The target is a phosphoglycerate mutase family protein from Aspergillaceae.

Target sequence: MGWFSDDSDQADAYNQVTQSPHKAELSHELLGAAASYEAMKAYEKHCAANGKPDTHAEAKELISGFAGVFLDRVIETKGLDYIDKKKAWREAQNHVEELVAEDNY

Starting nanobody binder, numbered sequentially along its chain: QVQLVESGGGLVQPGRSLRLSCAASGYSISYFNMAWYRQAPGKQRELVASITTSDVTDYADSVKGRFTISRDNGKNTVYLQMNSLKPEDTAVYYCNVEYTNYWGQGTQVTVSS

A model of the two together, with the target as the first chain:
């Protein structure tokens, strides 16, 4: 399984997003990277409890769901009304897709 | 493997109630946002209700005040309580893990006199 390191760009994005103030100006790319980091952490906890899924497609779907949960929570709690949720989620998927593909090769 | 199995559909008279269940396996629903969709013949699938991991709910205007989405994390199950049913609620109802392509196979709800 792939895992973003604590000093990765994705971990840095997560810290920037979570430490940002209410109504901060955050980019879709930053939110996507942050969401991918949190999603992979959530996925690891899920796999520890439930086992690793059998296929790349299942892993990707689970991680995509976790990323969506993070984005919904952050947009609501930080008041990010200007953010296109689909665009931020697609940015997160790009990070996740590369990592899951590497894990399967 | 992630699976969603809906149940509780049926034929009911207008004004009556049904409770749909979506039993999940292969993952814990406590970590995901969950939704109910419905699709009537010849129509597009439409969102009915959603519930977040923090139990924040949202509803389509056509069902507000009549339908209630809830979850029981201990049973790994999401519910849709449908009160005051109308003929226009007739559809196949689907459970979905939001932001994923995980869908149940659906349960038919038919409301007719």
């Amino acid at each position: 399984m792939g895992w973003f390191s604590d000093d990765s760009d994705q971990a840095d994005a997560y810290n920037q997003v979570t430490q940002s103030p209410h109504k901060a100006e955050l980019s879709h790319e930053l939110l996507g990277a942050a969401a991918s980091y949190e999603a992979m952490k959530a996925y690891e906890k899920h796999c520890a409890a439930n086992g690793k899924p059998d296929t790349h497609a299942e892993a990707k779907e689970l991680i995509s769901g976790f990323a969506g949960v993070f984005l919904d929570r952050v947009i609501e709690t930080k008041g990010l009304d200007y953010i296109d949720k689909k665009k931020a989620w697609r940015e997160a998927q790009n990070h996740v897709e590369e990592l899951v593909a590497e894990d399967n090769y | 493997q992630v699976q969603l199995v809906e149940s509780g559909g049926g034929l009911v008279q207008p004004g009556r109630s049904l409770r749909l269940s979506c039993a999940a396996s292969g993952y814990s629903i406590s970590y995901f946002n969950m939704a109910w969709y419905r699709q009537a013949p010849g129509k597009q699938r439409e969102l009915v209700a959603s519930i977040t991991t923090s139990d924040v709910t949202d509803y389509a205007d056509s069902v507000k005040g009549r339908f209630t989405i809830s979850r029981d994390n201990g049973k790994n199950t999401v519910y849709l309580q449908m009160n005051s049913l109308k003929p226009e609620d007739t559809a196949v109802y689907y459970c979905n893990v939001e932001y994923t392509n995980y869908w149940g196979q659906g349960t038919q709800v038919t409301v007719s006199s």

All structures and outcomes here are predictions from a structural model, plausible but unverified by experiment.

## Trial 1: Positions 31, 33 and 99

Problem: The binder takes Tyr31 to Phe, Asn33 to Leu and Tyr99 to Arg. Tyr31 rests against target Phe66, while Asn33 and Tyr99 both hydrogen-bond to target Asp72. Is predicted binding better, worse or the same as for the starting design, our first running best?

Solution: Far worse. The variant cannot be placed reliably on the target. Leucine cannot keep the asparagine's hydrogen bond, which may matter, but no single replacement can be blamed.

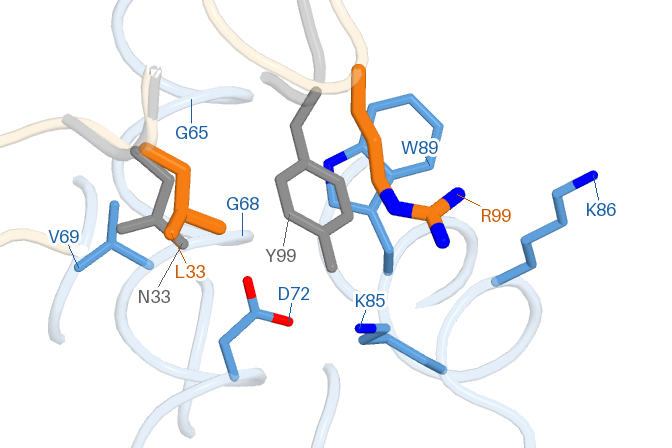
Tyr99 to Arg and Asn33 to Leu, laid onto the earlier pose near target Val69, Asp72 and Trp89, with old side chains gray, new ones orange and target residues blue. In every panel, a dashed line is a polar contact in that particular model; the text goes by what most predictions agree on, which may be fewer bonds.

## Trial 2: Position 56

Problem: Binder Val56, in CDR2, only grazes target Glu76. Were the binder to carry Val56 to His, how would it be expected to fare?

Solution: Likely on par with the running best, which stays. Histidine also just brushes Glu76, probably too lightly to matter.

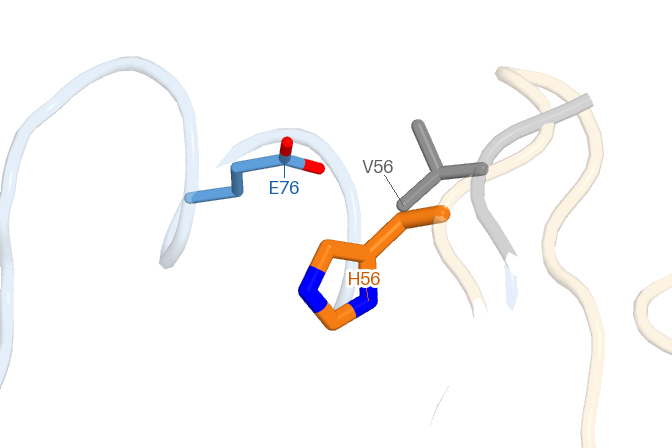
Val56 to His beside target Glu76.

## Trial 3: Position 28

Problem: Binder Ser28, in CDR1, has no lasting contact with the target. Does Ser28 to Arg improve predicted recognition?

Solution: No, it worsens, and the binder's position becomes uncertain. The contacts do not explain why.

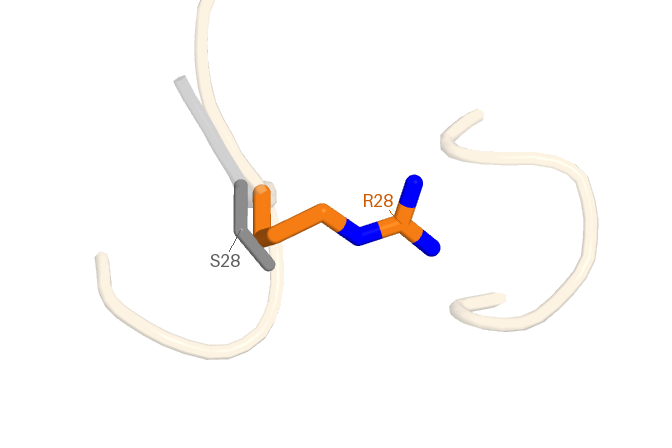
Ser28 to Arg, with no target residue close enough to be drawn.

## Trial 4: Positions 31, 53 and 100

Problem: The binder takes Tyr31 to Arg, Thr53 to Val and Thr100 to Ile. The old residues lie against target Phe66, Val69 and Glu61, respectively. Is predicted binding better, worse or the same?

Solution: Worse, with no dependable placement. Both threonines lose their hydroxyl groups and an aromatic ring gives way to a positive charge, but these effects cannot be separated.

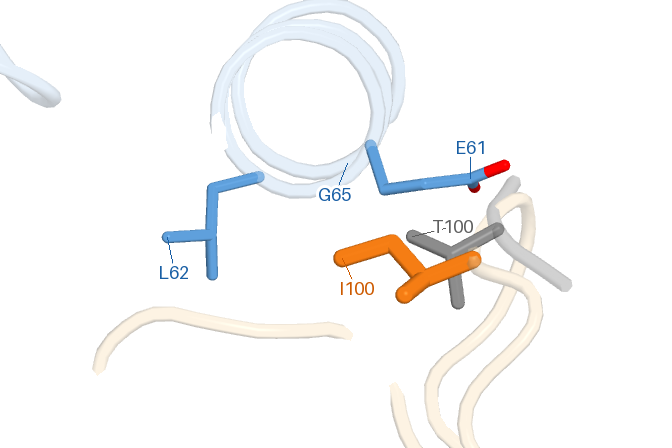
Thr100 to Ile near target Glu61, Leu62 and Gly65.

## Trial 5: Position 31

Problem: Binder Tyr31, in CDR1, leans on target Phe66. How would a binder carrying Tyr31 to Glu be expected to fare?

Solution: Likely far better, and it becomes the running best. Glu31 keeps the Phe66 contact and also lies against target His46, forming a hydrogen bond with it. Glutamate probably suits this spot because its carbon stem can meet the phenyl ring while its carboxylate reaches the histidine. Elsewhere, binder Val56 settles against target Glu76, and binder Tyr102 loses a hydrogen bond to the target's Glu58 backbone.

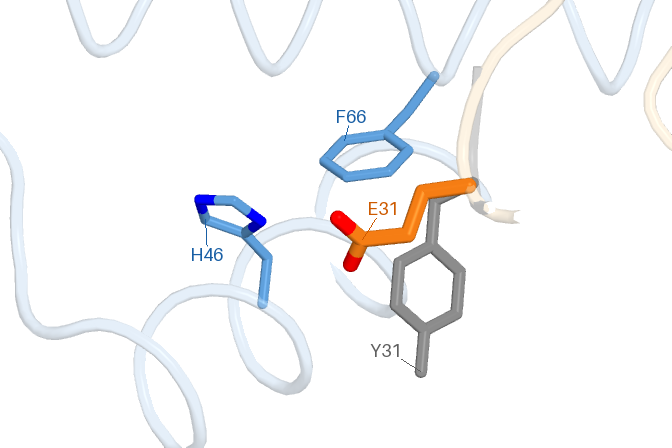
Tyr31 to Glu with target His46 and Phe66.

## Trial 6: Position 99

Problem: Binder Tyr99, in CDR3, contacts target Gly68, Asp72 and Trp89, and hydrogen-bonds to Asp72. Does Tyr99 to Asp improve predicted recognition?

Solution: No, it worsens, so Tyr99 stays for now. Asp99 keeps the Gly68 and Trp89 contacts and forms a salt bridge with target Lys85, but trades the hydrogen bond for a like charge near Asp72. Binder Glu98 is already close to Asp72, so the accumulated negative charge may outweigh the bridge.

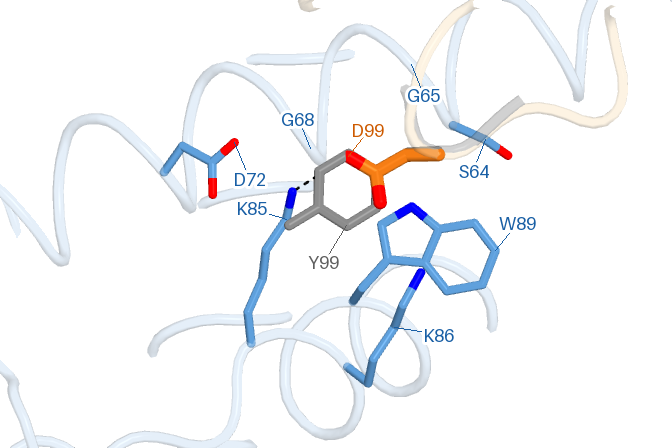
Tyr99 to Asp among target Gly68, Asp72, Lys85 and Trp89.

## Trial 7: Position 102

Problem: In the running best, binder Tyr102 of CDR3 sits against target Glu61. With Tyr102 to Trp, is predicted binding better, worse or the same?

Solution: Better, and Trp102 is carried forward. It contacts target Leu62 as well as Glu61, so the larger ring plausibly covers more nonpolar surface on this helix. The binder's Gln1 backbone and Tyr27 also gain hydrogen bonds to target Glu58, and Tyr27 meets target His46.

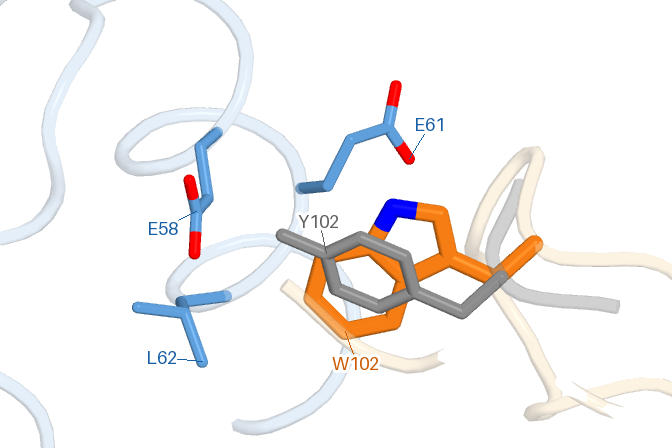
Tyr102 to Trp beside target Glu58, Glu61 and Leu62.

## Trial 8: Positions 56, 98 and 99

Problem: Binder Val56 now has no stable target contact, Glu98 lies near the like-charged target Asp72, and Tyr99 hydrogen-bonds to that aspartate. How would Val56 to His, Glu98 to Met and Tyr99 to Asp be expected to fare together?

Solution: Likely better, and all three enter the running best. His56 rests on target Glu76, Met98 skims target Gly65, and Asp99 bridges to target Lys85 while remaining near Asp72. Removing the charge at 98 may make an acid at 99 affordable, unlike in trial 6. That is an inference, since Met98 is not tested alone and Trp102 is now present too.

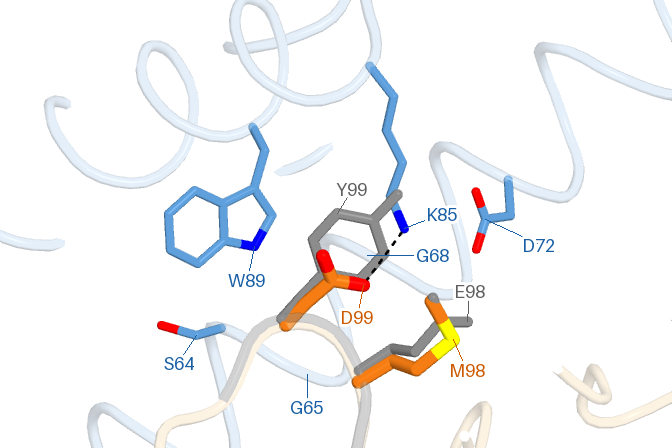
Tyr99 to Asp and Glu98 to Met near target Gly65, Asp72, Lys85 and Trp89.

## Trial 9: Positions 31, 56 and 99

Problem: Binder Glu31 hydrogen-bonds to target His46, His56 touches target Glu76, and Asp99 pairs with target Lys85. Do Glu31 to Asp, His56 to Ser and Asp99 to Tyr together improve predicted recognition?

Solution: No, it worsens. Ser56 hydrogen-bonds to Glu76, and Tyr99 to target Asp72 and, through a backbone bond, Ser64. However, the salt bridge is gone, and the shorter Asp31 misses His46 and only grazes target Phe66 and Val69. Either loss could outweigh the new bonds.

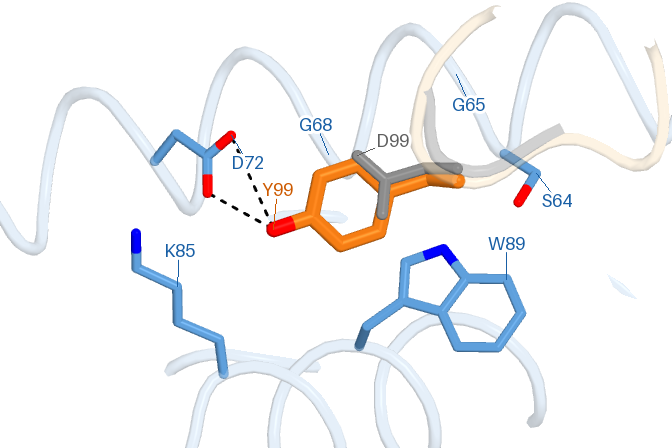
Asp99 to Tyr near target Ser64, Asp72, Lys85 and Trp89.

## Trial 10: Position 53

Problem: Binder Thr53, in CDR2, lies against target Val69. With Thr53 to His, is predicted binding better, worse or the same?

Solution: Worse. His53 still meets Val69 and binder Phe32 gains target Gly65, but binder His56 leaves target Glu76. The bulkier ring may nudge CDR2 out of place.

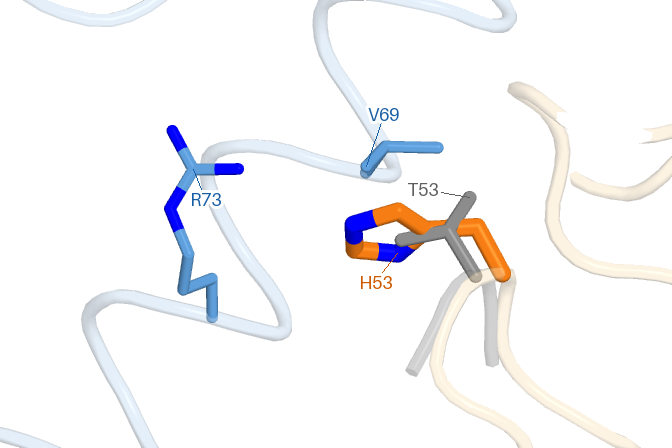
Thr53 to His near target Val69 and Arg73.

## Trial 11: Position 32

Problem: Binder Phe32, in CDR1, nestles against target Leu62 and Phe66. Were the binder to carry Phe32 to Leu, what would be expected?

Solution: Likely far worse binding than the running best. Leu32 keeps both contacts and adds target Gly65, yet binder Gln1 and Tyr27 lose their hydrogen bonds to target Glu58. The flat aromatic ring may seat the loop in a way that a branched side chain cannot.

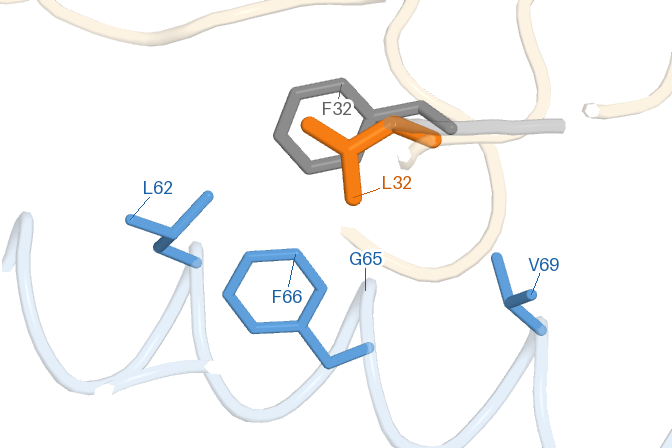
Phe32 to Leu against target Leu62, Gly65 and Phe66.

## Trial 12: Position 33

Problem: Binder Asn33, in CDR1, touches target Val69 and hydrogen-bonds to target Asp72. Does Asn33 to Asp improve predicted recognition?

Solution: No, it worsens greatly, and no trustworthy binding arrangement emerges. Aspartate has nearly the same shape, but it lacks the amide's hydrogen-bond donor and probably repels Asp72.

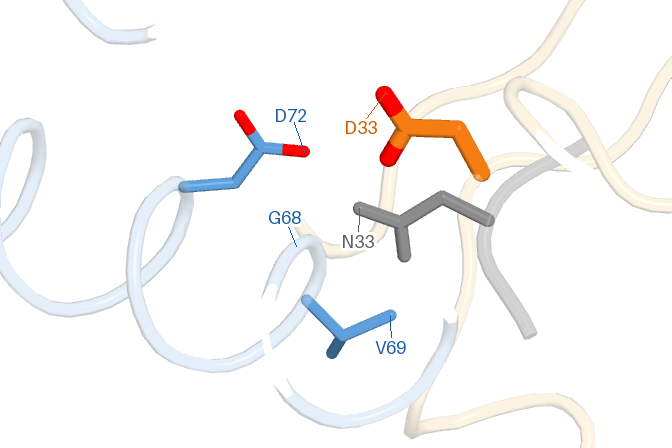
Asn33 to Asp near target Val69 and Asp72.

## Trial 13: Position 33

Problem: The running best retains Asn33 against target Val69 and Asp72. With Asn33 to His, is predicted binding better, worse or the same?

Solution: Far worse. His33 keeps the Val69 contact and the hydrogen bond to Asp72, but binder Tyr27 loses target Glu58 and binder His56 loses target Glu76. A donor alone is apparently not enough, and the larger ring may disturb the fit farther away.

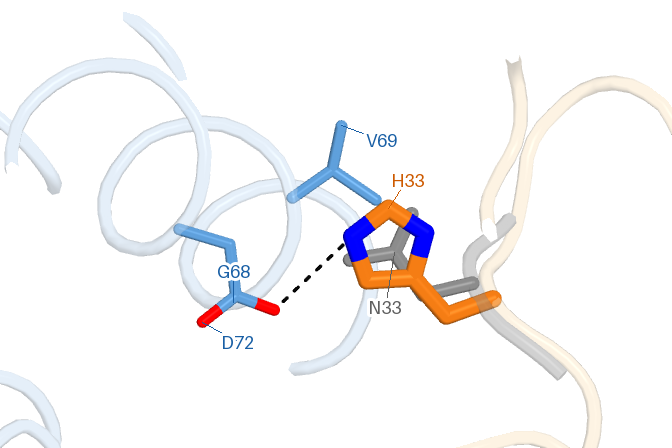
Asn33 to His near target Val69 and Asp72.

## Trial 14: Positions 27, 31 and 33

Problem: Binder Tyr27 contacts target His46, Glu58 and Leu62, hydrogen-bonding to Glu58. Binder Glu31 bonds to His46, and Asn33 to target Asp72. How would Tyr27 to Lys, Glu31 to Asp and Asn33 to Ser be expected to fare?

Solution: Likely far worse. Lys27 forms a salt bridge with Glu58 and Ser33 still bonds to Asp72, but the binder shifts. Neither Lys27 nor Asp31 reaches His46, Ser33 misses target Val69, and binder Phe32 leaves Leu62. The new charge pair seemingly cannot repay these combined losses.

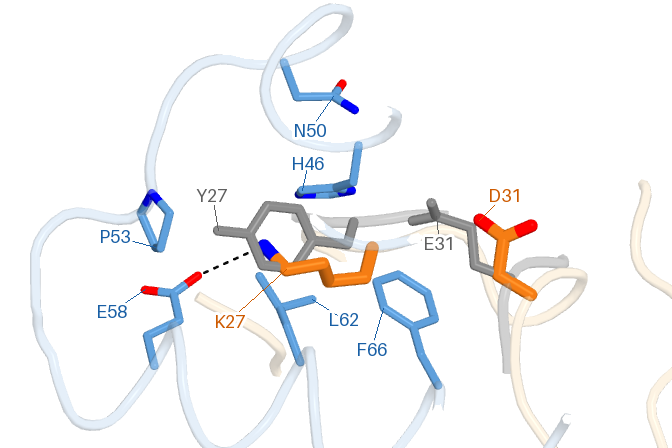
Tyr27 to Lys and Glu31 to Asp near target His46, Glu58, Leu62 and Phe66.

## Trial 15: Position 32

Problem: Binder Phe32 covers target Leu62 and Phe66. Does Phe32 to Asn improve predicted recognition?

Solution: No, it falls sharply, and the model cannot settle on a placement. A small polar amide is probably a poor match for this hydrophobic patch, where even leucine falls short.

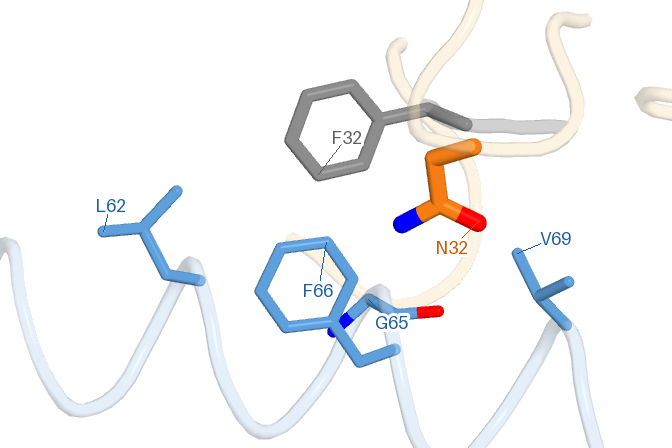
Phe32 to Asn, laid onto the earlier pose near target Leu62 and Phe66.

## Trial 16: Positions 27, 33 and 99

Problem: The binder takes Tyr27 to Arg, Asn33 to Gly and Asp99 to Asn. The old residues bond to target Glu58, Asp72 and Lys85, respectively. Is predicted binding better, worse or the same?

Solution: Far worse, and the binder's placement is unreliable. Glycine has no side chain to offer Asp72, and neutral asparagine cannot form a salt bridge. Either may contribute, as may the loss of the tyrosine ring.

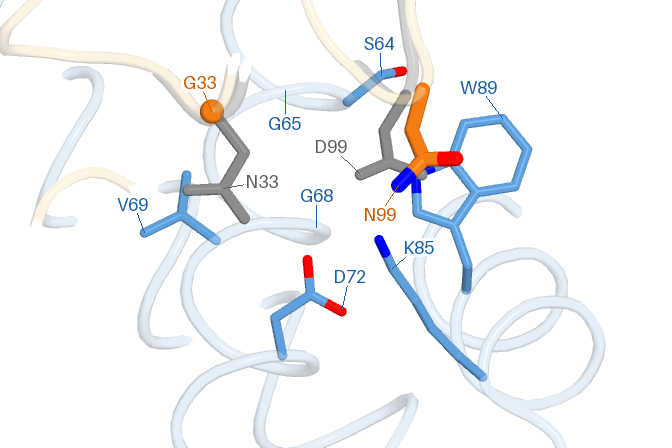
Asp99 to Asn and Asn33 to Gly, laid onto the earlier pose near target Val69, Asp72 and Lys85.

## Trial 17: Position 99

Problem: Binder Asp99 touches target Gly68 and Trp89 and pairs with Lys85, despite the like charge of target Asp72 nearby. How would Asp99 to Ser be expected to fare?

Solution: Likely far worse. Ser99 keeps only Trp89, while binder Gln1 and Tyr27 lose their hydrogen bonds to target Glu58. With Met98 alongside, the salt bridge and fuller contact appear to be worth more than relief from repulsion.

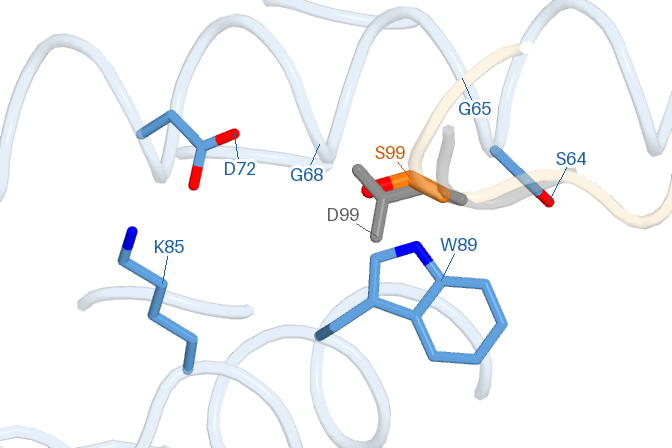
Asp99 to Ser near target Gly68, Asp72, Lys85 and Trp89.

## The final design

The overall best is the design from trial 8, predicted to bind far better than the start and with a confidently modelled interface. It carries Tyr31 to Glu, Val56 to His, Glu98 to Met, Tyr99 to Asp and Tyr102 to Trp.

Final sequence: QVQLVESGGGLVQPGRSLRLSCAASGYSISEFNMAWYRQAPGKQRELVASITTSDHTDYADSVKGRFTISRDNGKNTVYLQMNSLKPEDTAVYYCNVMDTNWWGQGTQVTVSS

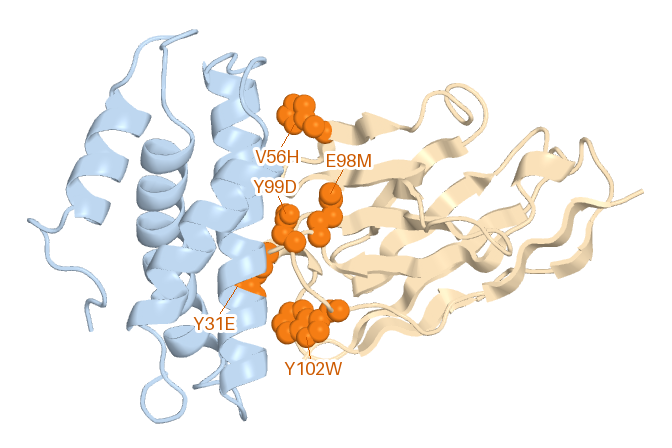
The whole final complex, with the target pale blue, the binder pale orange and side chains that differ from the start as orange spheres.

## What this target wants

In CDR1, the predictions favor glutamate at 31, long enough to reach target His46, and phenylalanine at 32 against target Leu62 and Phe66. They favor a compact, neutral donor, asparagine, at 33 for target Asp72. Binder Tyr27 supports this region by hydrogen-bonding to target Glu58, though it is never replaced alone.

In CDR3, they favor a large aromatic, tryptophan, at 102 over target Glu61 and Leu62. Aspartate at 99 pairs with target Lys85, but is favored only in the design that also has neutral Met98, His56 and Trp102. In CDR2, threonine suits 53 beside target Val69, while 56 seems more tolerant.

The predictions argue against crowding acids around target Asp72, putting histidine at 33 or 53, removing the ring at 32, placing arginine at 28, or reducing 99 to serine. A replacement that keeps its local contacts can still cost others across the interface.